Mutating a minibinder against NudC domain-containing protein 2

The target, NudC domain-containing protein 2: MSAPFEERSGVVPCGTPWGRWYQTLEEVFIEVQVPPGTRAKDVRCSLQSRRVALSVGGRDVLQGNLFDSTIADEGTWTLEDRKLIRIVLMKTNRDAGNCWTSLLENEYAADPWVQDQMQRKLTLERFQREASQRPPPAACTLCLQTRVMVMKAT

The starting binder, a 64-residue miniprotein: LKFLLRLRGRLSPELWKKIMRKVRIYIRAFRARNGDRGEELSEDDEEQLEVQVEYAIEVYREQQ

Co-folded model of the target and the binder:
């Protein structure tokens, strides 16, 4: 059952030669495999609102114009488990209709099946978020039922 | 962290505020990975943080 989703429950990854990327309504995640022994000193990562550039050990791994804009000051990267660079970008446009179909303007596009799955996930996430922002009928109903039961018992 | 204390007097108040915002974001990320039990960062995490702070300062100065 735990196909590509098991390690990151609920993510729909798009594979690339260097790793994978995936997204949520608010964020884009880029995971880059690096040689064992890579240290943070070996990494140069530029995160601009519409551009990303990553080099490891002096080799350019990923660079180009992003699919859409991000909030540059909120972007981060970390070197994890000494094998993985994880970049987190914050989308400027967080509507479910703004599903990134590729990581860069002309590179690392998801195939049509992955694109469909990404869109479905984002649409679901939006509906869940909207349900949380409105008075939740079940939670609000449960609250009211509790108060009514107390009042009737009185 | 010692390197943050060294930097505080060398940076403008505006740059210092930007750097500390980034530091808080990274520390939150490291602690989430460690399951909220890391009251101190590992030596690897501290080294990484220092590298990232130095890079952020470089980027900020290029934008000035």

The site centered on a target strand running from T76 to E80. Just before it came a helical turn, A72 to E74, and nearby lay A40, K41 and another strand beginning at V43. The binder faced this surface with its second helix (K22, I25, Y26, R33) and its third (Q48, V51, Q52, Y55). Each round mutated the best design so far, the parent, and was judged against it. All structures and binding changes here were computed, and none was confirmed by measurement.

The first round tried Y55->N, and the prediction was that binding stayed about the same. On the binder's third helix, the tyrosine had rested against target C45 and S46 and hydrogen-bonded to the C45 backbone. Asparagine gave up that packing but bonded to the backbone of target V43, perhaps a fair exchange. The parent stayed.

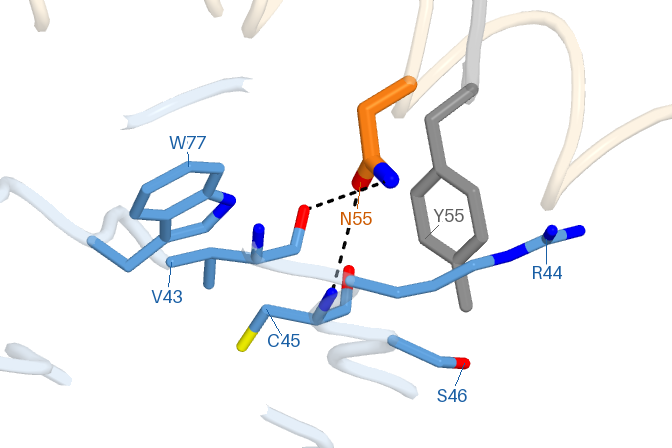
Y55->N near target V43 to S46 and W77, with the old side chain gray, the new one orange and target residues blue. Throughout, dashed lines are the polar contacts of just the one model drawn; a bond that most other predictions lack is treated as absent in the text.

Q52->R came next, and its predicted consequence was a loss of binding. The glutamine had lain against target W77 and hydrogen-bonded to its backbone, whereas the arginine variant could not be placed reliably on the target. An amide can both donate and accept hydrogen bonds, which suits an exposed strand edge. Arginine is longer and only donates.

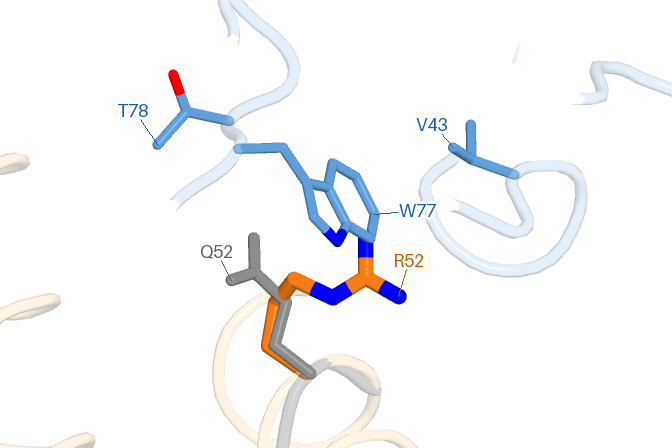
Q52->R laid onto the parent's pose, beside target V43, W77 and T78.

Applied to the parent, K22->S was roughly neutral for modelled binding. The lysine, on the second helix, had hydrogen-bonded to the backbone of target D73 and G75, while serine only grazed D73. The binder shifted and its R21 settled against target E74, which may have compensated. The mutation was not kept.

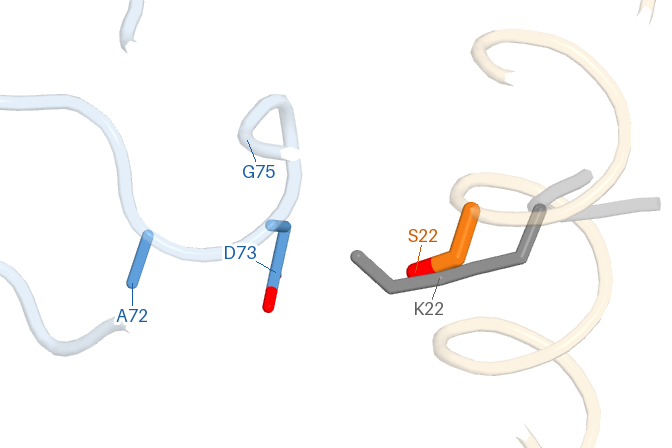
K22->S beside target A72, D73 and G75.

Once Y26->F/Q48->H was introduced, the predicted interaction weakened. Binder Y26 had covered target T76 and T78. Binder Q48 had nestled among target A40, T78 and L79, bonding to the L79 backbone. The variant had no dependable docked structure. A rigid histidine ring might miss that backbone bond, but this round could not separate the two mutations.

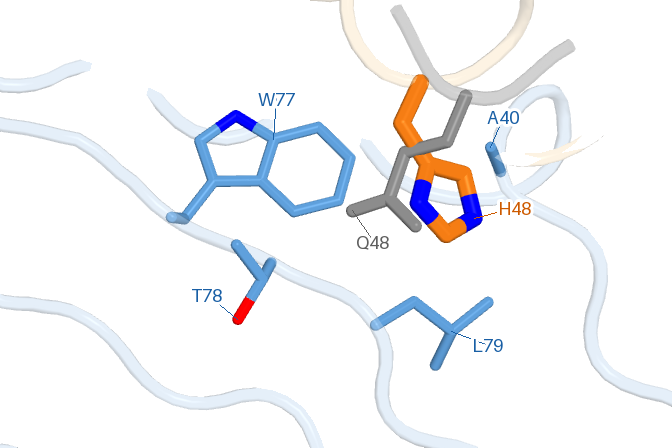
Q48->H among target A40, W77, T78 and L79.

With Y26->H alone, the expectation was little change in binding. The smaller ring held on to target T78 but left T76. Binder K22 also lost its bond to target G75, and binder Y55 its packing against target C45 and S46. The contacts do not explain why these losses cost so little. The parent remained.

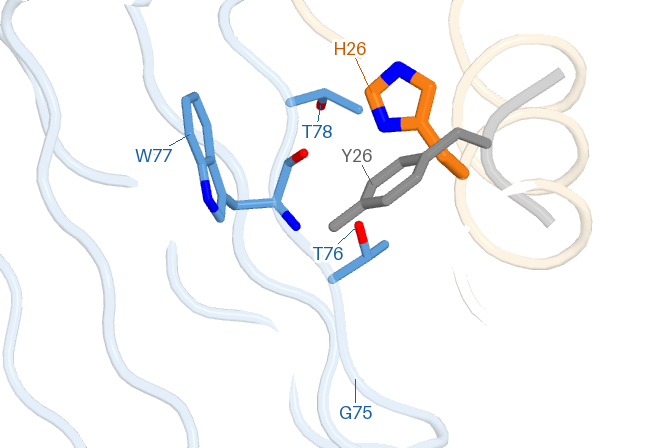
Y26->H beside target G75, T76, W77 and T78.

For Q52->S/Y55->R, the computed result was a loss of binding. The original residues had bonded to the backbone of target W77 and C45 respectively, and without them no convincing complex emerged. Serine may be too short to reach W77, and arginine would bring positive charge near target R44. Either could have contributed.

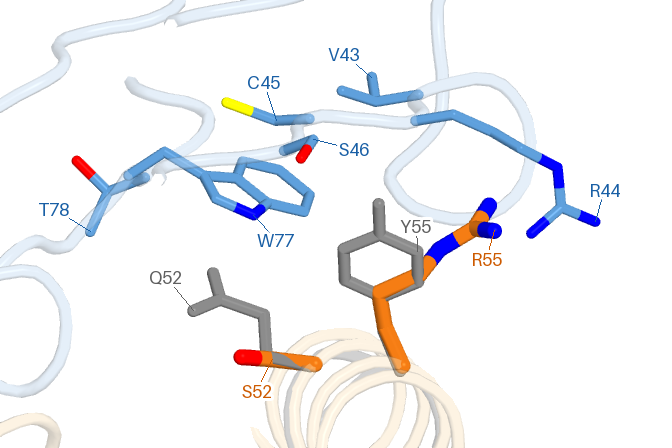
Q52->S/Y55->R laid onto the parent's pose, with target V43 to S46, W77 and T78.

Q52->V was predicted to disfavor binding. Valine offers a compact hydrophobic surface, but its side chain cannot reproduce glutamine's hydrogen bond to the target W77 backbone. The binder's placement became uncertain, suggesting that packing alone was not enough here.

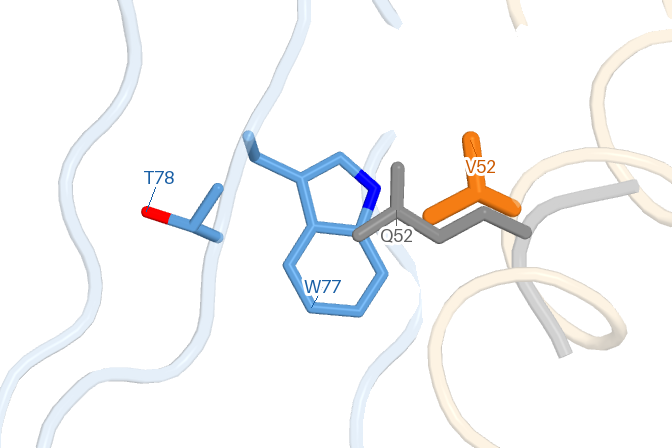
Q52->V beside target W77 and T78.

After Q48->K in the binder, the modelled interaction weakened, and no trustworthy pose was found. Lysine is flexible enough to reach toward target L79, but it replaces a neutral amide with a charge. That charge probably fits poorly into the largely nonpolar space by target A40 and L79.

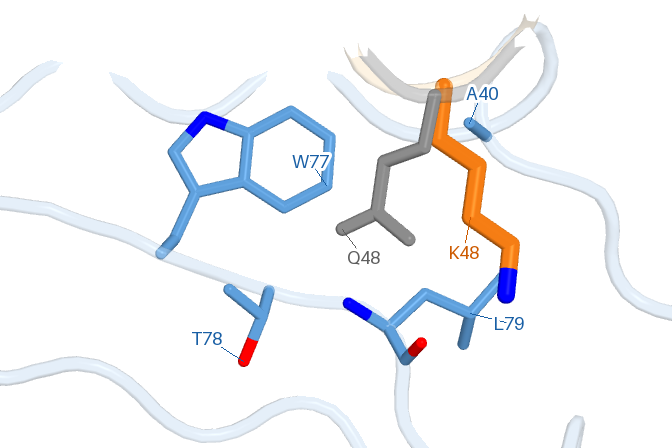
Binder Q48->K laid onto the parent's pose, among target A40, W77, T78 and L79.

The prediction for K18->R/Y26->F was stronger binding, and this became the parent. Position 18, on the second helix, only brushed target D73 as either lysine or arginine. Phenylalanine, lacking tyrosine's hydroxyl, stayed against target T78 and let go of T76. Elsewhere, binder D44 gained a salt bridge to target R82, while binder K22 lost its bond to target G75 and binder Y55 its packing with target C45. The new salt bridge may have helped, but neither mutation can take the credit alone.

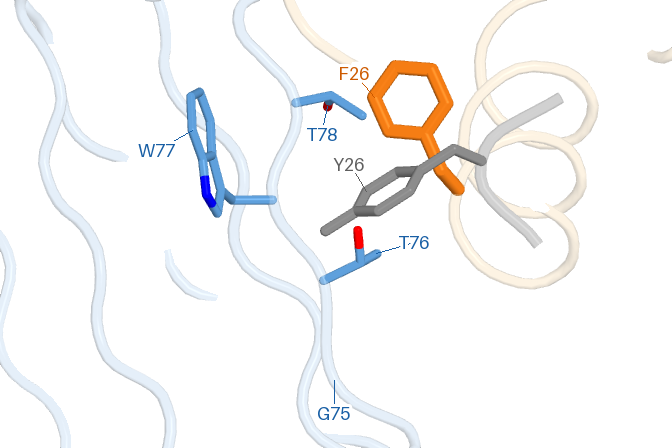
Y26->F beside target G75, T76, W77 and T78.

R33->M/Q48->E brought a predicted loss of binding, with no reliable pose. In this parent, binder R33 formed a salt bridge with target E80, which methionine cannot do. Glutamate at binder position 48 keeps glutamine's shape but cannot donate a hydrogen bond, which could matter at the target L79 backbone. Both changes also made the binder more negative opposite an acidic patch, and their effects could not be separated.

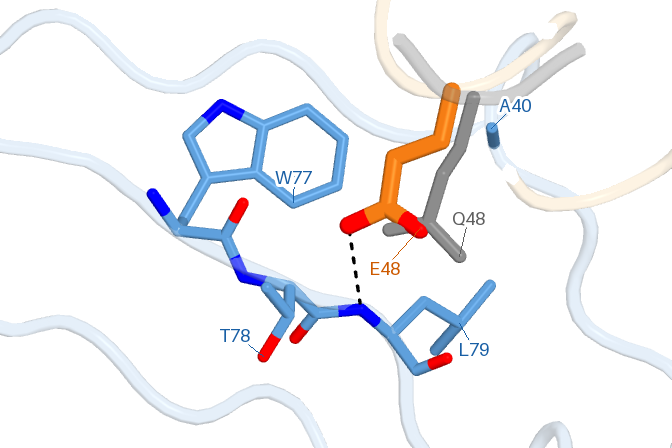
Binder Q48->E among target A40, W77, T78 and L79.

Applied to the same parent, Q52->N/A56->L strongly disfavored binding in the model. Binder Q52 had been hydrogen-bonding to target T76 as well as the W77 backbone, while A56, a turn along the helix, had no consistent contact. Shortening one and enlarging the other left the binder without a credible position on the target.

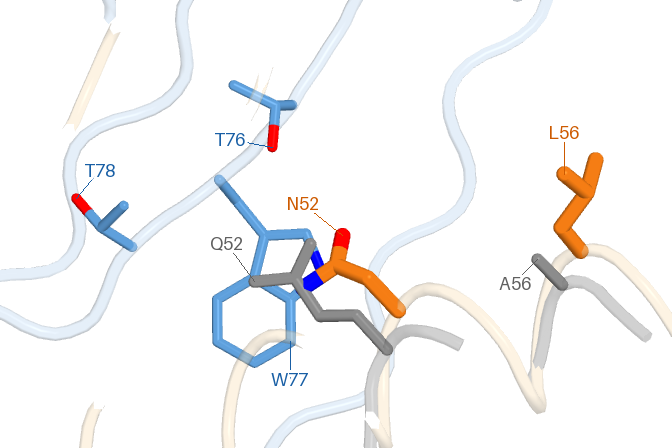
Q52->N/A56->L near target T76, W77 and T78.

Once Q52->N was introduced by itself, the predicted interaction again weakened sharply and the pose was unresolved. The leucine was therefore not needed for the previous loss. Asparagine has glutamine's amide on a chain one carbon shorter, and in this parent that may have left it poorly placed for target T76 and W77.

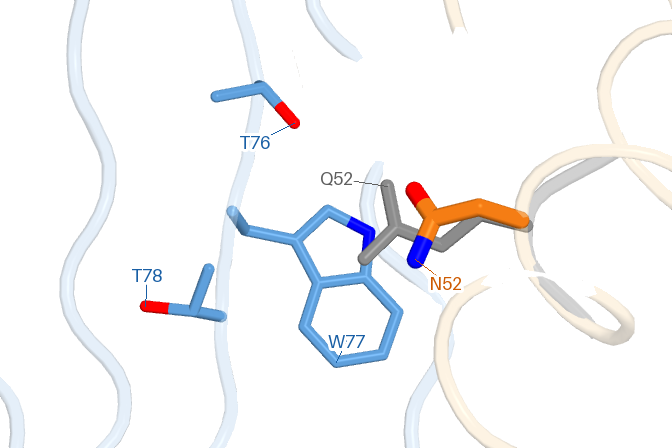
Q52->N laid onto the parent's pose, beside target T76, W77 and T78.

With I25->A, the expectation was much stronger binding, and it became the parent. Alanine touched target E74 and T76 just as isoleucine had, and its neighbors gained. Binder R18 came against target D73, R21 formed a salt bridge with that same aspartate, and K22 bonded to the backbone of target A72. Binder V51 lost touch with target K41. The likely reading is that isoleucine's bulk had held the second helix away from the target's helical turn.

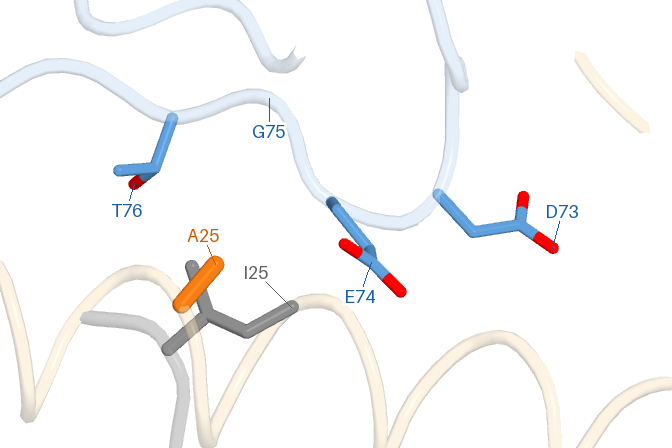
I25->A beside target D73, E74, G75 and T76.

For Q52->W, the computed consequence was a large loss of binding. Glutamine's links to target T76 and W77 gave way to a complex that could not be modelled with confidence. The broad indole ring probably had neither the room nor the geometry to replace an amide against this strand.

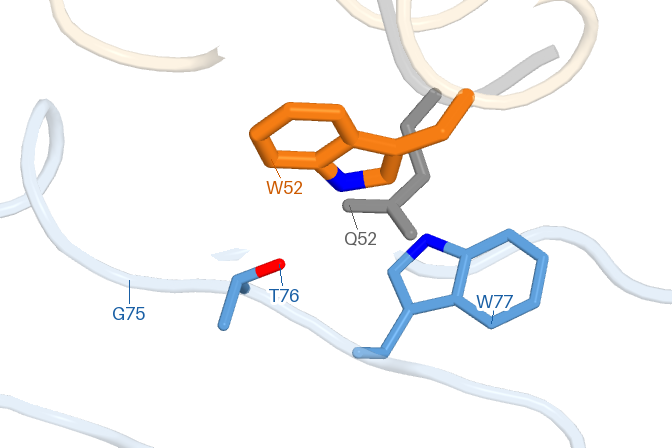
Q52->W beside target G75, T76 and W77.

A25->E was predicted to disfavor binding heavily. Glutamate still touched target E74 but lost T76, and binder K22 lost its hydrogen bonds to the backbone of target A72, D73 and G75. Added contact between binder Q48 and target T78 did not make up for it. A larger, negative side chain next to the acidic D73 and E74 plausibly pushed the helix away.

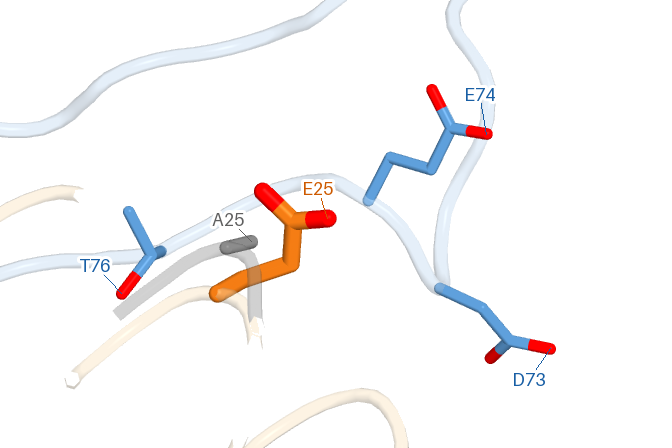
A25->E beside target D73, E74 and T76.

After V59->N, the modelled interaction was essentially unaltered. The valine, late in the third helix, had only skimmed target S46 and Q48, and asparagine made no lasting contact. Binder E58 lost a salt bridge to target R44, while the binder's own Q48 gained contact with target W77. Position 59 seemed peripheral, and the parent stayed.

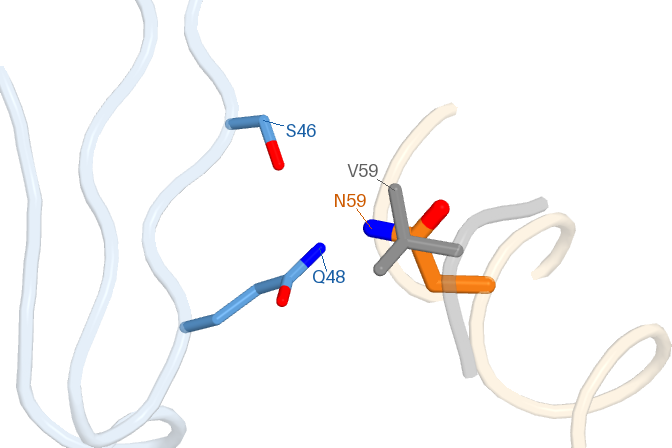
V59->N near target S46 and Q48.

The prediction for K22->R was stronger binding, making it the new parent. Arginine kept the hydrogen bond to the target A72 backbone and the main-chain bond with D73. It gave up the bond to target G75 but lay against D73, and binder V51 regained target K41. The broad, positively charged guanidinium group may suit this acidic turn better than lysine's small tip.

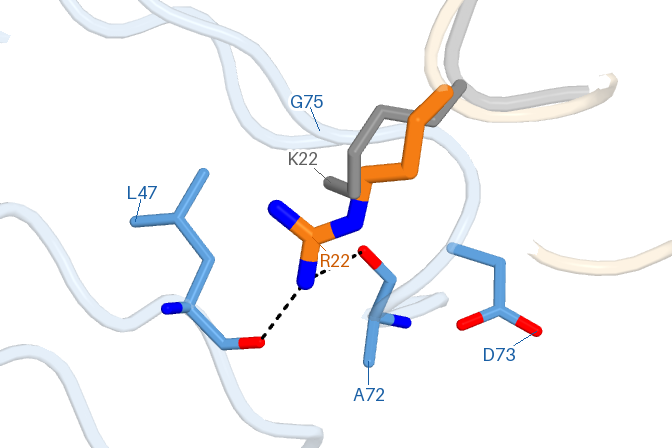
K22->R among target L47, A72, D73 and G75.

R21->H/F26->N came with a large predicted loss of binding. Histidine touched target D73 and E74 but lacked arginine's salt bridge to D73. Asparagine met target T76 instead of T78, which binder F30 now contacted. Binder R22 lost its main-chain bond with target D73, and binder A25 and Q52 lost their packing and hydrogen bond, respectively, with target T76. The second helix appears to have been unseated, though either mutation could be responsible.

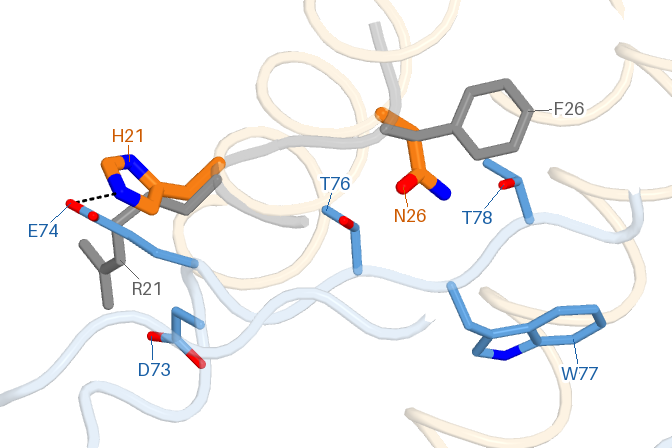
R21->H/F26->N with target D73, E74, T76, W77 and T78.

Applied to the parent, Q52->N/Y55->N was about neutral for predicted binding and was not kept. This time N52 reached target T76 and W77, keeping glutamine's contacts and adding a hydrogen bond to W77. N55 traded tyrosine's packing along target R44 to S46 for a bond to the C45 backbone. Binder V51 gained contact with target W77, and binder V59 with target S46 and Q48, while binder D44 lost its salt bridge to target R82. Removing the tyrosine may have let the shorter amide approach, but the parent had also acquired A25 and R22 since Q52->N was last tried, so the cause is uncertain.

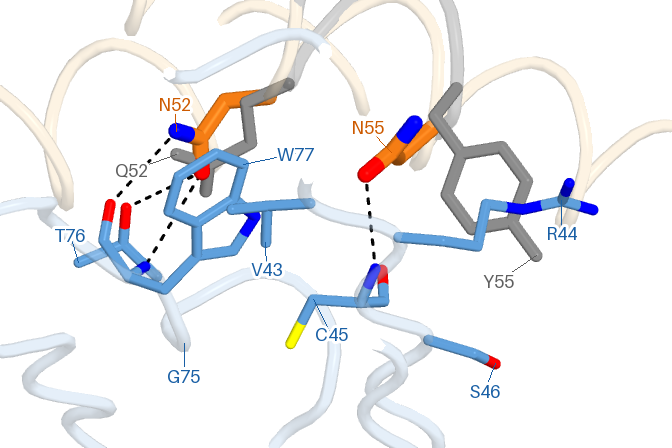
Q52->N/Y55->N with target V43 to S46 and G75 to W77.

The best design carried K18->R/K22->R/I25->A/Y26->F. It was predicted to bind far better than the start, with a confidently modelled interface.

Its sequence: LKFLLRLRGRLSPELWKRIMRRVRAFIRAFRARNGDRGEELSEDDEEQLEVQVEYAIEVYREQQ

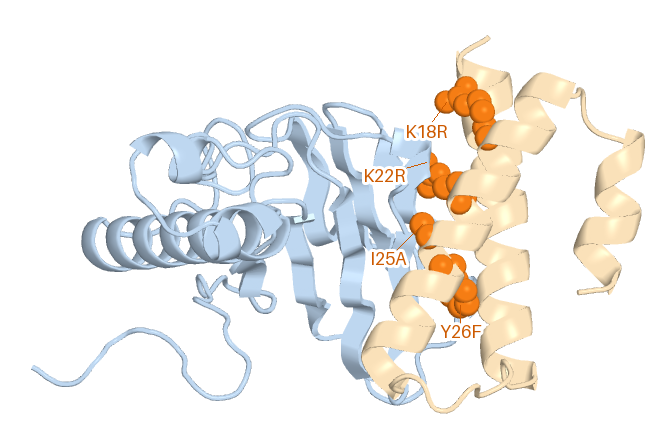
The final complex, with the target pale blue, the binder pale orange and the side chains that differ from the start as orange spheres.

Against this target, the predictions favor neutral amides that hydrogen-bond to the backbone of the central strand: binder Q48 at target L79, and binder Q52 at target W77. Every variant that replaced binder Q48 fared worse, although only lysine was tried alone. At 52, arginine, valine and tryptophan are best avoided, and asparagine was tolerated only in a later parent together with N55.

Around target D73, the predictions favor positive charge, supplied by arginines at binder positions 18, 21 and 22. They favor a small side chain at 25, where alanine did far better than bulky isoleucine or acidic glutamate. A ring at 26 covered target T78 whether it was tyrosine, histidine or phenylalanine. Toward the edges, binder D44 and E58 paired with target R82 and R44, and positions 55 and 59 accepted asparagine with little predicted change. The modelled binding was best when the third helix kept its glutamines on the strand and the second helix sat snugly against the acidic turn.